The binder covers a patch of phosphoribosyl-AMP cyclohydrolase formed by the end of a helix, the loop that follows it and a neighbouring strand. Everything said here about binding, structures and outcomes alike, comes from computational prediction and not from measurement.

Target sequence: MAELNMEEELKPLDTNELKYDQRGLIPAVIQDVRTNAVLMLGYMNEESIKRTLREGKVCFWSRSRQEYWVKGETSGNYFEVHEMYADCDADTLLIKIIPLGPGVACHTGRYSCFFNTLAGSKQQEIQND

The binder is a nanobody with this starting sequence: DVQLVESGGGLVQPGGSLRLSCAASGFTSSIFRMGWFRQAPGKEREFIGSIILSLGLPFYAVSEKGRFTISRDNSKNTLYLQMNSLRPEDTAVYYCAANLRGGAPEDQYWGQGTLVTVSS

The two are predicted to dock like this:
């Protein structure tokens, strides 16, 4: 029943419905569609979203460099787009991707940028009898 | 082998409409993106629009001003270009292109093209 509502997603994406911050930016969460791991967060503006939709490779806006950058443009290790969503308030993007090449998302060479532990346990079995 | 075959071109009067088709076959990898380009006599090849298949959303070059619509038949692996309100400057060879998953954006497969002539 609920599955019928998920098969007609051919409507054009209306980027005018996205809510950008005061600098014209929207955060984008990058998730590996194969593993569901969250890989990184980057920022995009309207033009970088258009480039992403055109080429199917994630294009970010670098706040520090004030320029566009396509993940993998030099290395060939693109974030190849599979699915794209806006959150309930339309102020955050979720982009599900397949990381090409060796599959590292972080400039440190790691699979994910989210490797520094602040709290919690990486134990796989939290349930104890 | 990968094959893209365009069809539906022909002679049409100004203000008329045409629907082009691009049938894709022979792919051993998943098609990632399909698109339409055109090349008028003496001009560089011009991007019209494309669709990333997993997203299902067409992306259009700004110059088209809403006269062209891209759609696809997923069951037949076919891309369409509906062209309305045609003008003589739309006269060109229209090409279909495809990208496979995992490739660089510039690694495209091309069809042989179909000629569209808009003339009174």
């Amino acid at each position: 029943m609920a599955e019928l509502n998920m098969e007609e997603e051919l409507k054009p994406l209306d980027t005018n419905e996205l809510k950008y911050d005061q600098r014209g930016l929207i955060p984008a969460v990058i998730q590996d569609v194969r593993t569901n791991a969250v890989l990184m967060l980057g920022y995009m503006n309207e033009e970088s979203i258009k480039r992403t939709l055109r080429e199917g490779k994630v294009c970010f806006w670098s706040r520090s460099r004030q320029e566009y950058w396509v993940k993998g443009e030099t290395s060939g290790n693109y974030f190849e787009v599979h699915e794209m969503y806006a959150d309930c308030d339309a102020d955050t993007l979720l982009i599900k991707i397949i990381p090409l090449g060796p599959g590292v998302a972080c400039h440190t060479g790691r699979y994910s940028c989210f490797f520094n532990t602040l709290a919690g346990s990486k134990q796989q079995e939290i349930q104890n009898d | 082998d990968v094959q893209l075959v365009e069809s539906g071109g022909g002679l049409v009067q100004p203000g008329g409409s045409l629907r082009l088709s691009c049938a894709a076959s022979g792919f051993t990898s998943s098609i990632f993106r399909m698109g339409w380009f055109r090349q008028a006599p003496g001009k560089e090849r011009e991007f019209i629009g494309s669709i990333i298949l997993s997203l299902g959303l067409p992306f259009y070059a700004v110059s088209e001003k809403g006269r062209f619509t891209i759609s696809r038949d997923n069951s037949k692996n076919t891309l369409y270009l509906q062209m309305n309100s045609l003008r003589p400057e739309d006269t060109a060879v229209y090409y279909c292109a495809a990208n496979l998953r995992g490739g660089a954006p510039e690694d495209q497969y091309w069809g042989q093209g179909t000629l569209v002539t808009v003339s009174s």

Residues are numbered sequentially along each chain, not by an antibody scheme. Initially, binder R33, F47 and F59 meet the target helix around R54, CDR2 reaches target strand residues V81 to E83, and CDR3 lies against target K57, Y78 and E80. Each mutant is built on and compared with the baseline, the best design so far, and all substitutions are in the binder.

The first mutant, R to I at position 33 in CDR1, is inferior by the score. The arginine hydrogen-bonds to the backbone of target R54, whereas the mutant cannot be placed confidently. Isoleucine has no side-chain donor, which may account for the loss.

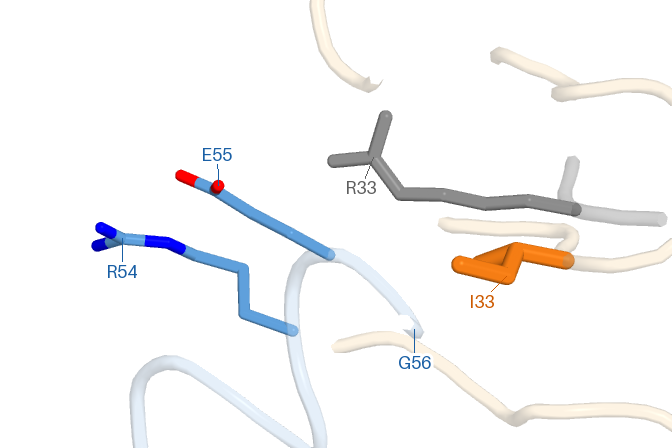
R to I at position 33 beside target R54, E55 and G56, with the old side chain gray, the new one orange and target residues blue. Each close-up shows one of several predicted models, with close polar atoms joined by dashes; the discussion ignores those that don't recur across predictions.

G to S at position 103 in CDR3 is superior by the score and becomes the baseline. Both residues hydrogen-bond through their backbone to target K57, so the contacts do not explain the gain. Serine may usefully restrict the loop's flexibility.

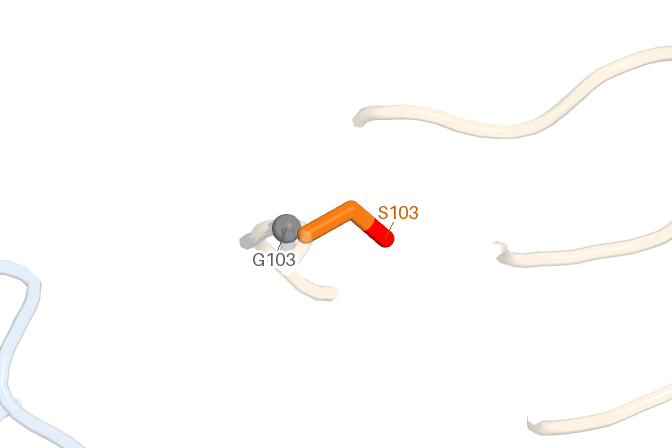
G to S at position 103, with no target residue near enough to be drawn.

With P to W at position 105 in CDR3, the design is far inferior by the score. Proline rests against target K57 and Y78, and tryptophan yields no reliable binding pose. The site may need proline's compactness, its backbone rigidity or both.

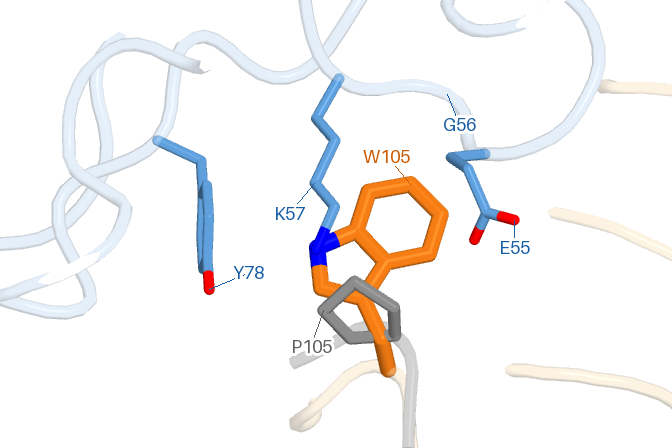
P to W at position 105, with target E55, G56, K57 and Y78.

Two CDR2 substitutions, L to M at position 55 and L to S at position 57, are together superior by the score and join S103 in the baseline. Binder L55 lies against target V81 and E83, while M55 reaches target M84, a plausible nonpolar partner for its flexible chain. Position 57 stays peripheral, grazing target L53 before and P12 after. Binder I52, A104 and P105 gain packing with target V81, Y78 and E55, respectively. Neither substitution can be credited alone.

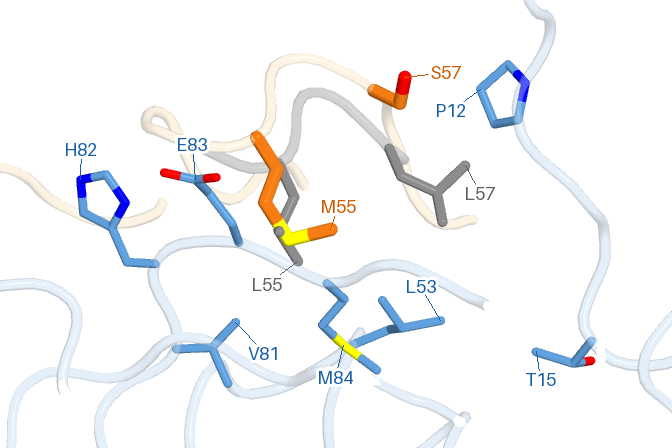
L to M at position 55 and L to S at position 57, with target P12, T15, L53 and V81 to M84.

S to I at position 54 in CDR2 proves far inferior by the score. Isoleucine keeps serine's packing against target H82 but loses the hydrogen bond to its backbone. Binder M55 shifts from target M84 to V81, which binder I52 no longer contacts. A small polar residue probably helps align CDR2 with the strand.

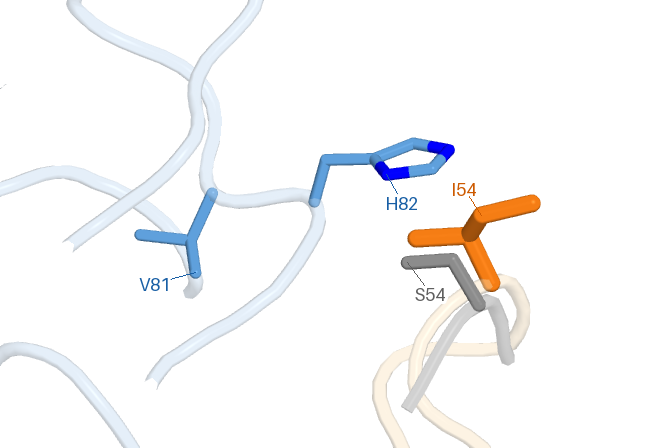
S to I at position 54, with target V81 and H82.

The mutant combining R to H at position 33 with L to V at position 100 in CDR3 is far inferior by the score. Histidine retains the baseline arginine's bond to the target R54 backbone and its packing against E55. Valine, like leucine, only brushes target E80. The losses lie elsewhere: binder S50 no longer bonds to the target R54 backbone, and binder P105 leaves target E55. Either substitution could be responsible.

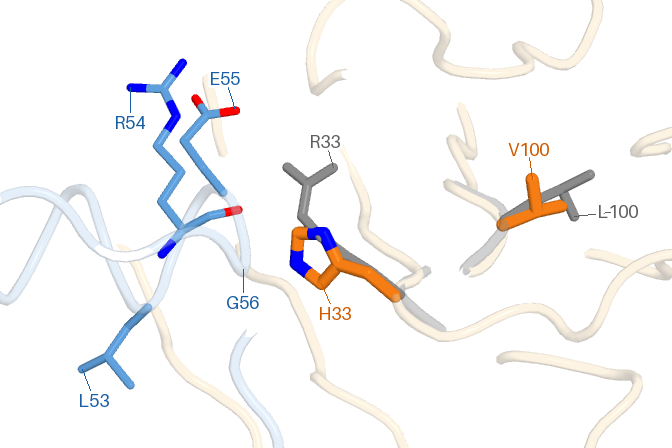
R to H at position 33 and L to V at position 100, with target L53 to G56.

Pairing S to W at position 50 with S to Q at position 54 gives a design far inferior by the score. These CDR2 serines hydrogen-bond to the backbone of target R54 and H82, respectively, and the mutant has no dependable placement. Larger side chains may not fit so near the target's main chain.

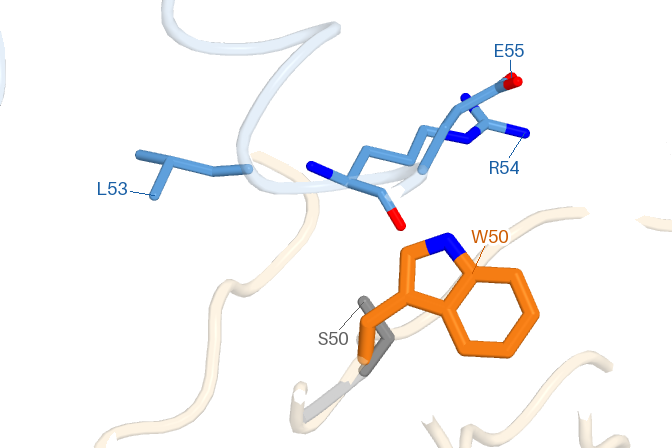
S to W at position 50, overlaid on the baseline pose, with target L53, R54 and E55.

F to W at position 59 in CDR2 is far inferior by the score. Phenylalanine lies across target K50, L53 and R54. Tryptophan keeps the first two but loses R54, and binder S50 loses its bond to that residue's backbone. The larger ring appears to disturb the fit against the helix.

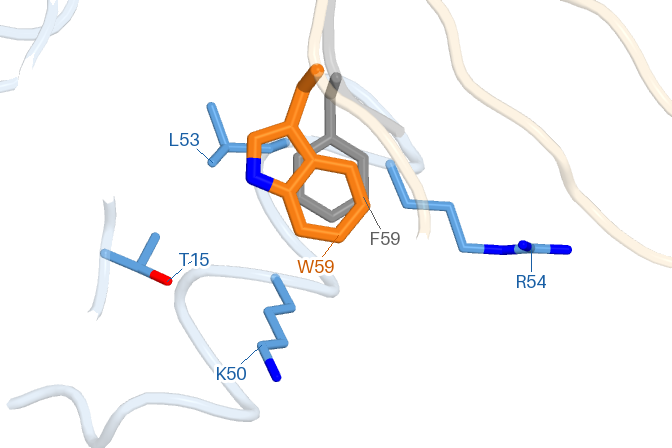
F to W at position 59, with target T15, K50, L53 and R54.

Next, R to I at position 33 accompanies M to Y at position 55, and the result is far inferior by the score. In the baseline, arginine engages target R54 and E55 and methionine meets target M84; the mutant's pose is uncertain. Because I33 is unfavorable alone on an earlier baseline, tyrosine's share is unclear.

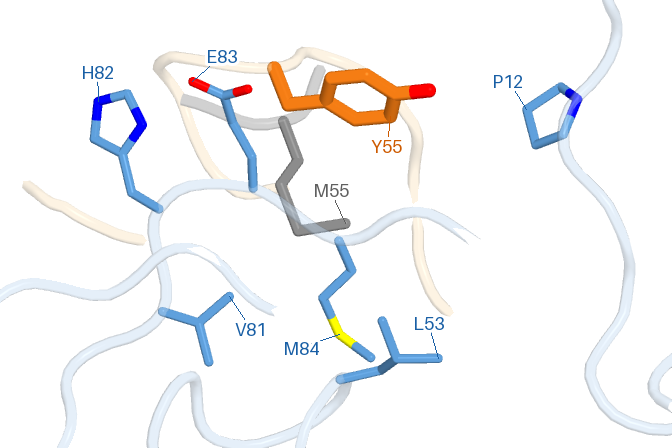
M to Y at position 55, overlaid on the baseline pose, with target P12, L53 and V81 to M84.

R to E at position 33 with M to L at position 55 is far inferior by the score. No trustworthy pose shows what replaces the contacts with target R54, E55 and M84. Glutamate may be repelled by target E55 and the carbonyls at the helix end, but its effect is not separated from the return to leucine.

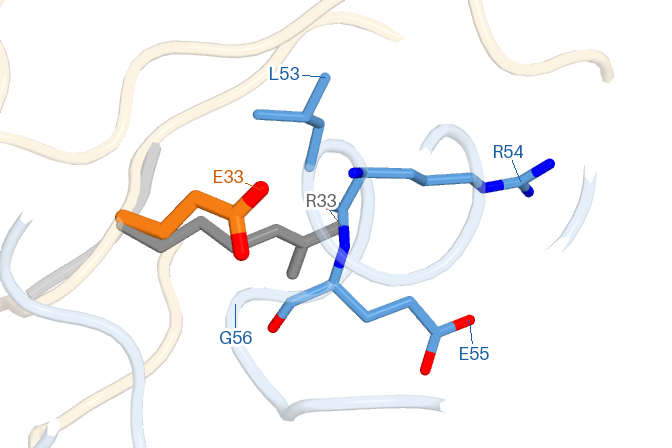
R to E at position 33, overlaid on the baseline pose, with target L53 to G56.

A mutant carrying S to V at position 57 and G to R at position 102 in CDR3 is far inferior by the score. Serine only skims target P12, whereas the glycine backbone hydrogen-bonds to target E80. The mutant is not confidently docked. Crowding by arginine is a plausible cause, though valine may contribute.

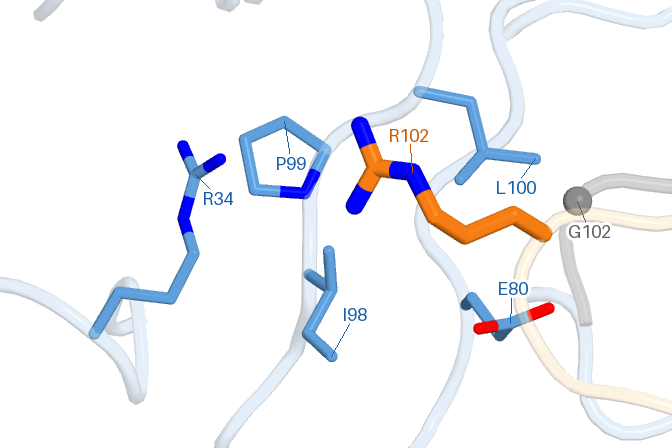
G to R at position 102, with target R34, E80, I98, P99 and L100.

Together, S to Q at position 54 and A to L at position 104 in CDR3 are far inferior by the score. Serine bonds to the target H82 backbone and alanine sits against target Y78, but their replacements give no convincing complex. Added bulk may obstruct either close approach.

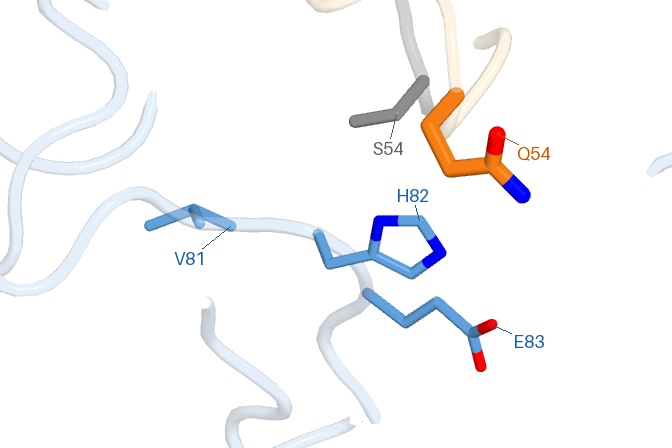
S to Q at position 54, with target V81, H82 and E83.

R to Y at position 101 in CDR3 is inferior by the score. In the starting design, arginine forms a salt bridge with target E80, but in this baseline it makes only marginal contact there, as does tyrosine. The contacts leave the decline unexplained, although longer-range charge attraction may be lost.

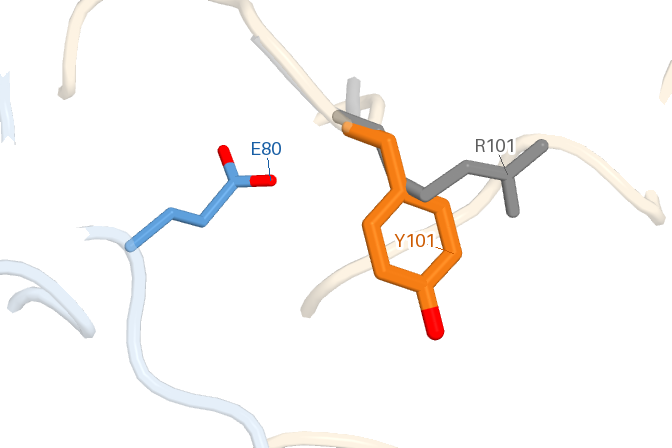
R to Y at position 101, with target E80.

Combining F to Q at position 59 and G to V at position 102 leaves the design far inferior by the score. The original residues cover target K50, L53 and R54 and bond to target E80, respectively, and no reliable arrangement emerges without them. Lost aromatic packing, a branched residue straining CDR3, or both could explain this.

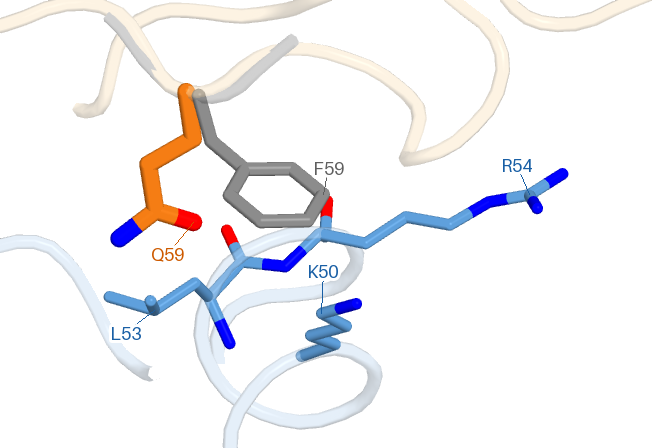
F to Q at position 59, overlaid on the baseline pose, with target K50, L53 and R54.

R to I at position 33 plus M to F at position 55 is far inferior by the score. Isoleucine loses arginine's hydrogen bond and only grazes target L53, R54 and G56. Phenylalanine meets target E83 and Y85 in place of M84. Binder F37 and F59 gain packing with target R54 and T15, and the bond from binder S50 moves from the target R54 backbone to that of L53. Meanwhile, binder I52 leaves target G56 and binder S54 loses its bond to target H82. The new packing apparently cannot compensate for the disrupted hydrogen bonds.

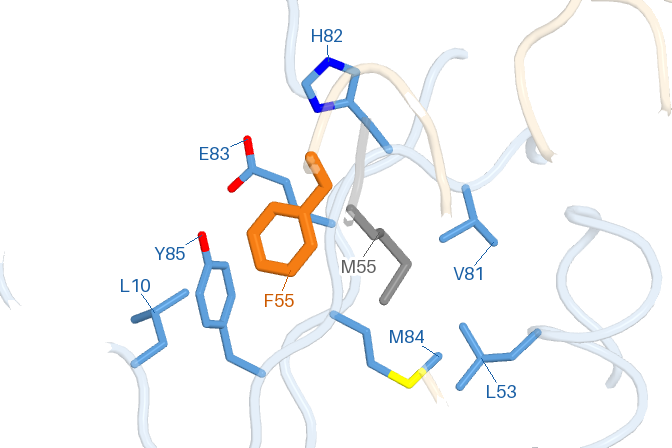
M to F at position 55, with target L10, L53 and V81 to Y85.

With P to T at position 105, the mutant is inferior by the score. Proline contacts target E55, K57 and Y78, while threonine retains only E55. As with tryptophan, this suggests that the compact ring suits the site better.

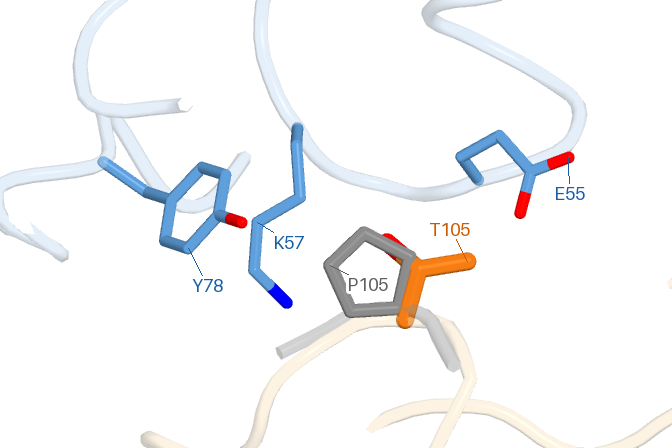
P to T at position 105, with target E55, K57 and Y78.

The best design is the fourth mutant, which carries G to S at position 103, L to M at position 55 and L to S at position 57. It is far superior to the start by the score, and its interface is predicted with moderate confidence.

Final sequence: DVQLVESGGGLVQPGGSLRLSCAASGFTSSIFRMGWFRQAPGKEREFIGSIILSMGSPFYAVSEKGRFTISRDNSKNTLYLQMNSLRPEDTAVYYCAANLRGSAPEDQYWGQGTLVTVSS

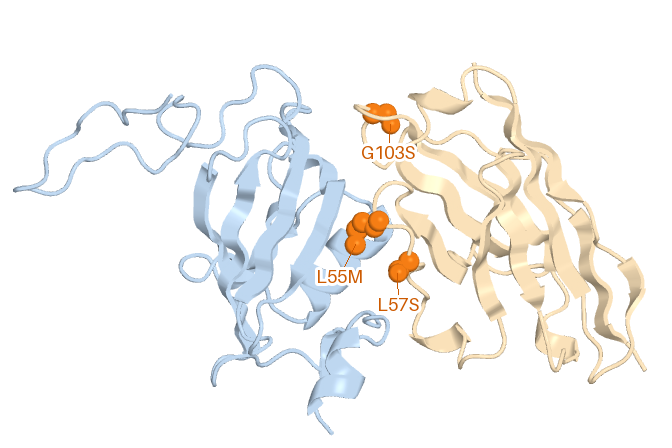
The whole final complex, with the target pale blue, the binder pale orange and side chains that differ from the start as orange spheres.

The predictions favor a binder that hydrogen-bonds to this target's exposed backbone and surrounds those bonds with closely fitted packing. At the helix end, this means arginine at binder position 33 and serine at 50 bonding to target R54, with phenylalanine at 59 across target K50, L53 and R54. Along the strand, serine at 54 bonds to target H82, and methionine at 55, favored jointly with serine at 57, reaches target M84. Binder F32, F47 and I52 add packing but are not varied. In CDR3, the models favor arginine at 101 followed by compact residues: G102 and S103 for backbone bonds to target E80 and K57, and A104 and P105 against target Y78.

The predictions argue against replacing binder R33, putting a nonpolar branched residue at 54, enlarging the ring at 59 or giving up P105. Bulk at binder positions 50, 102 and 104 and aromatic rings at 55 also look unfavorable, although that evidence comes only from paired substitutions.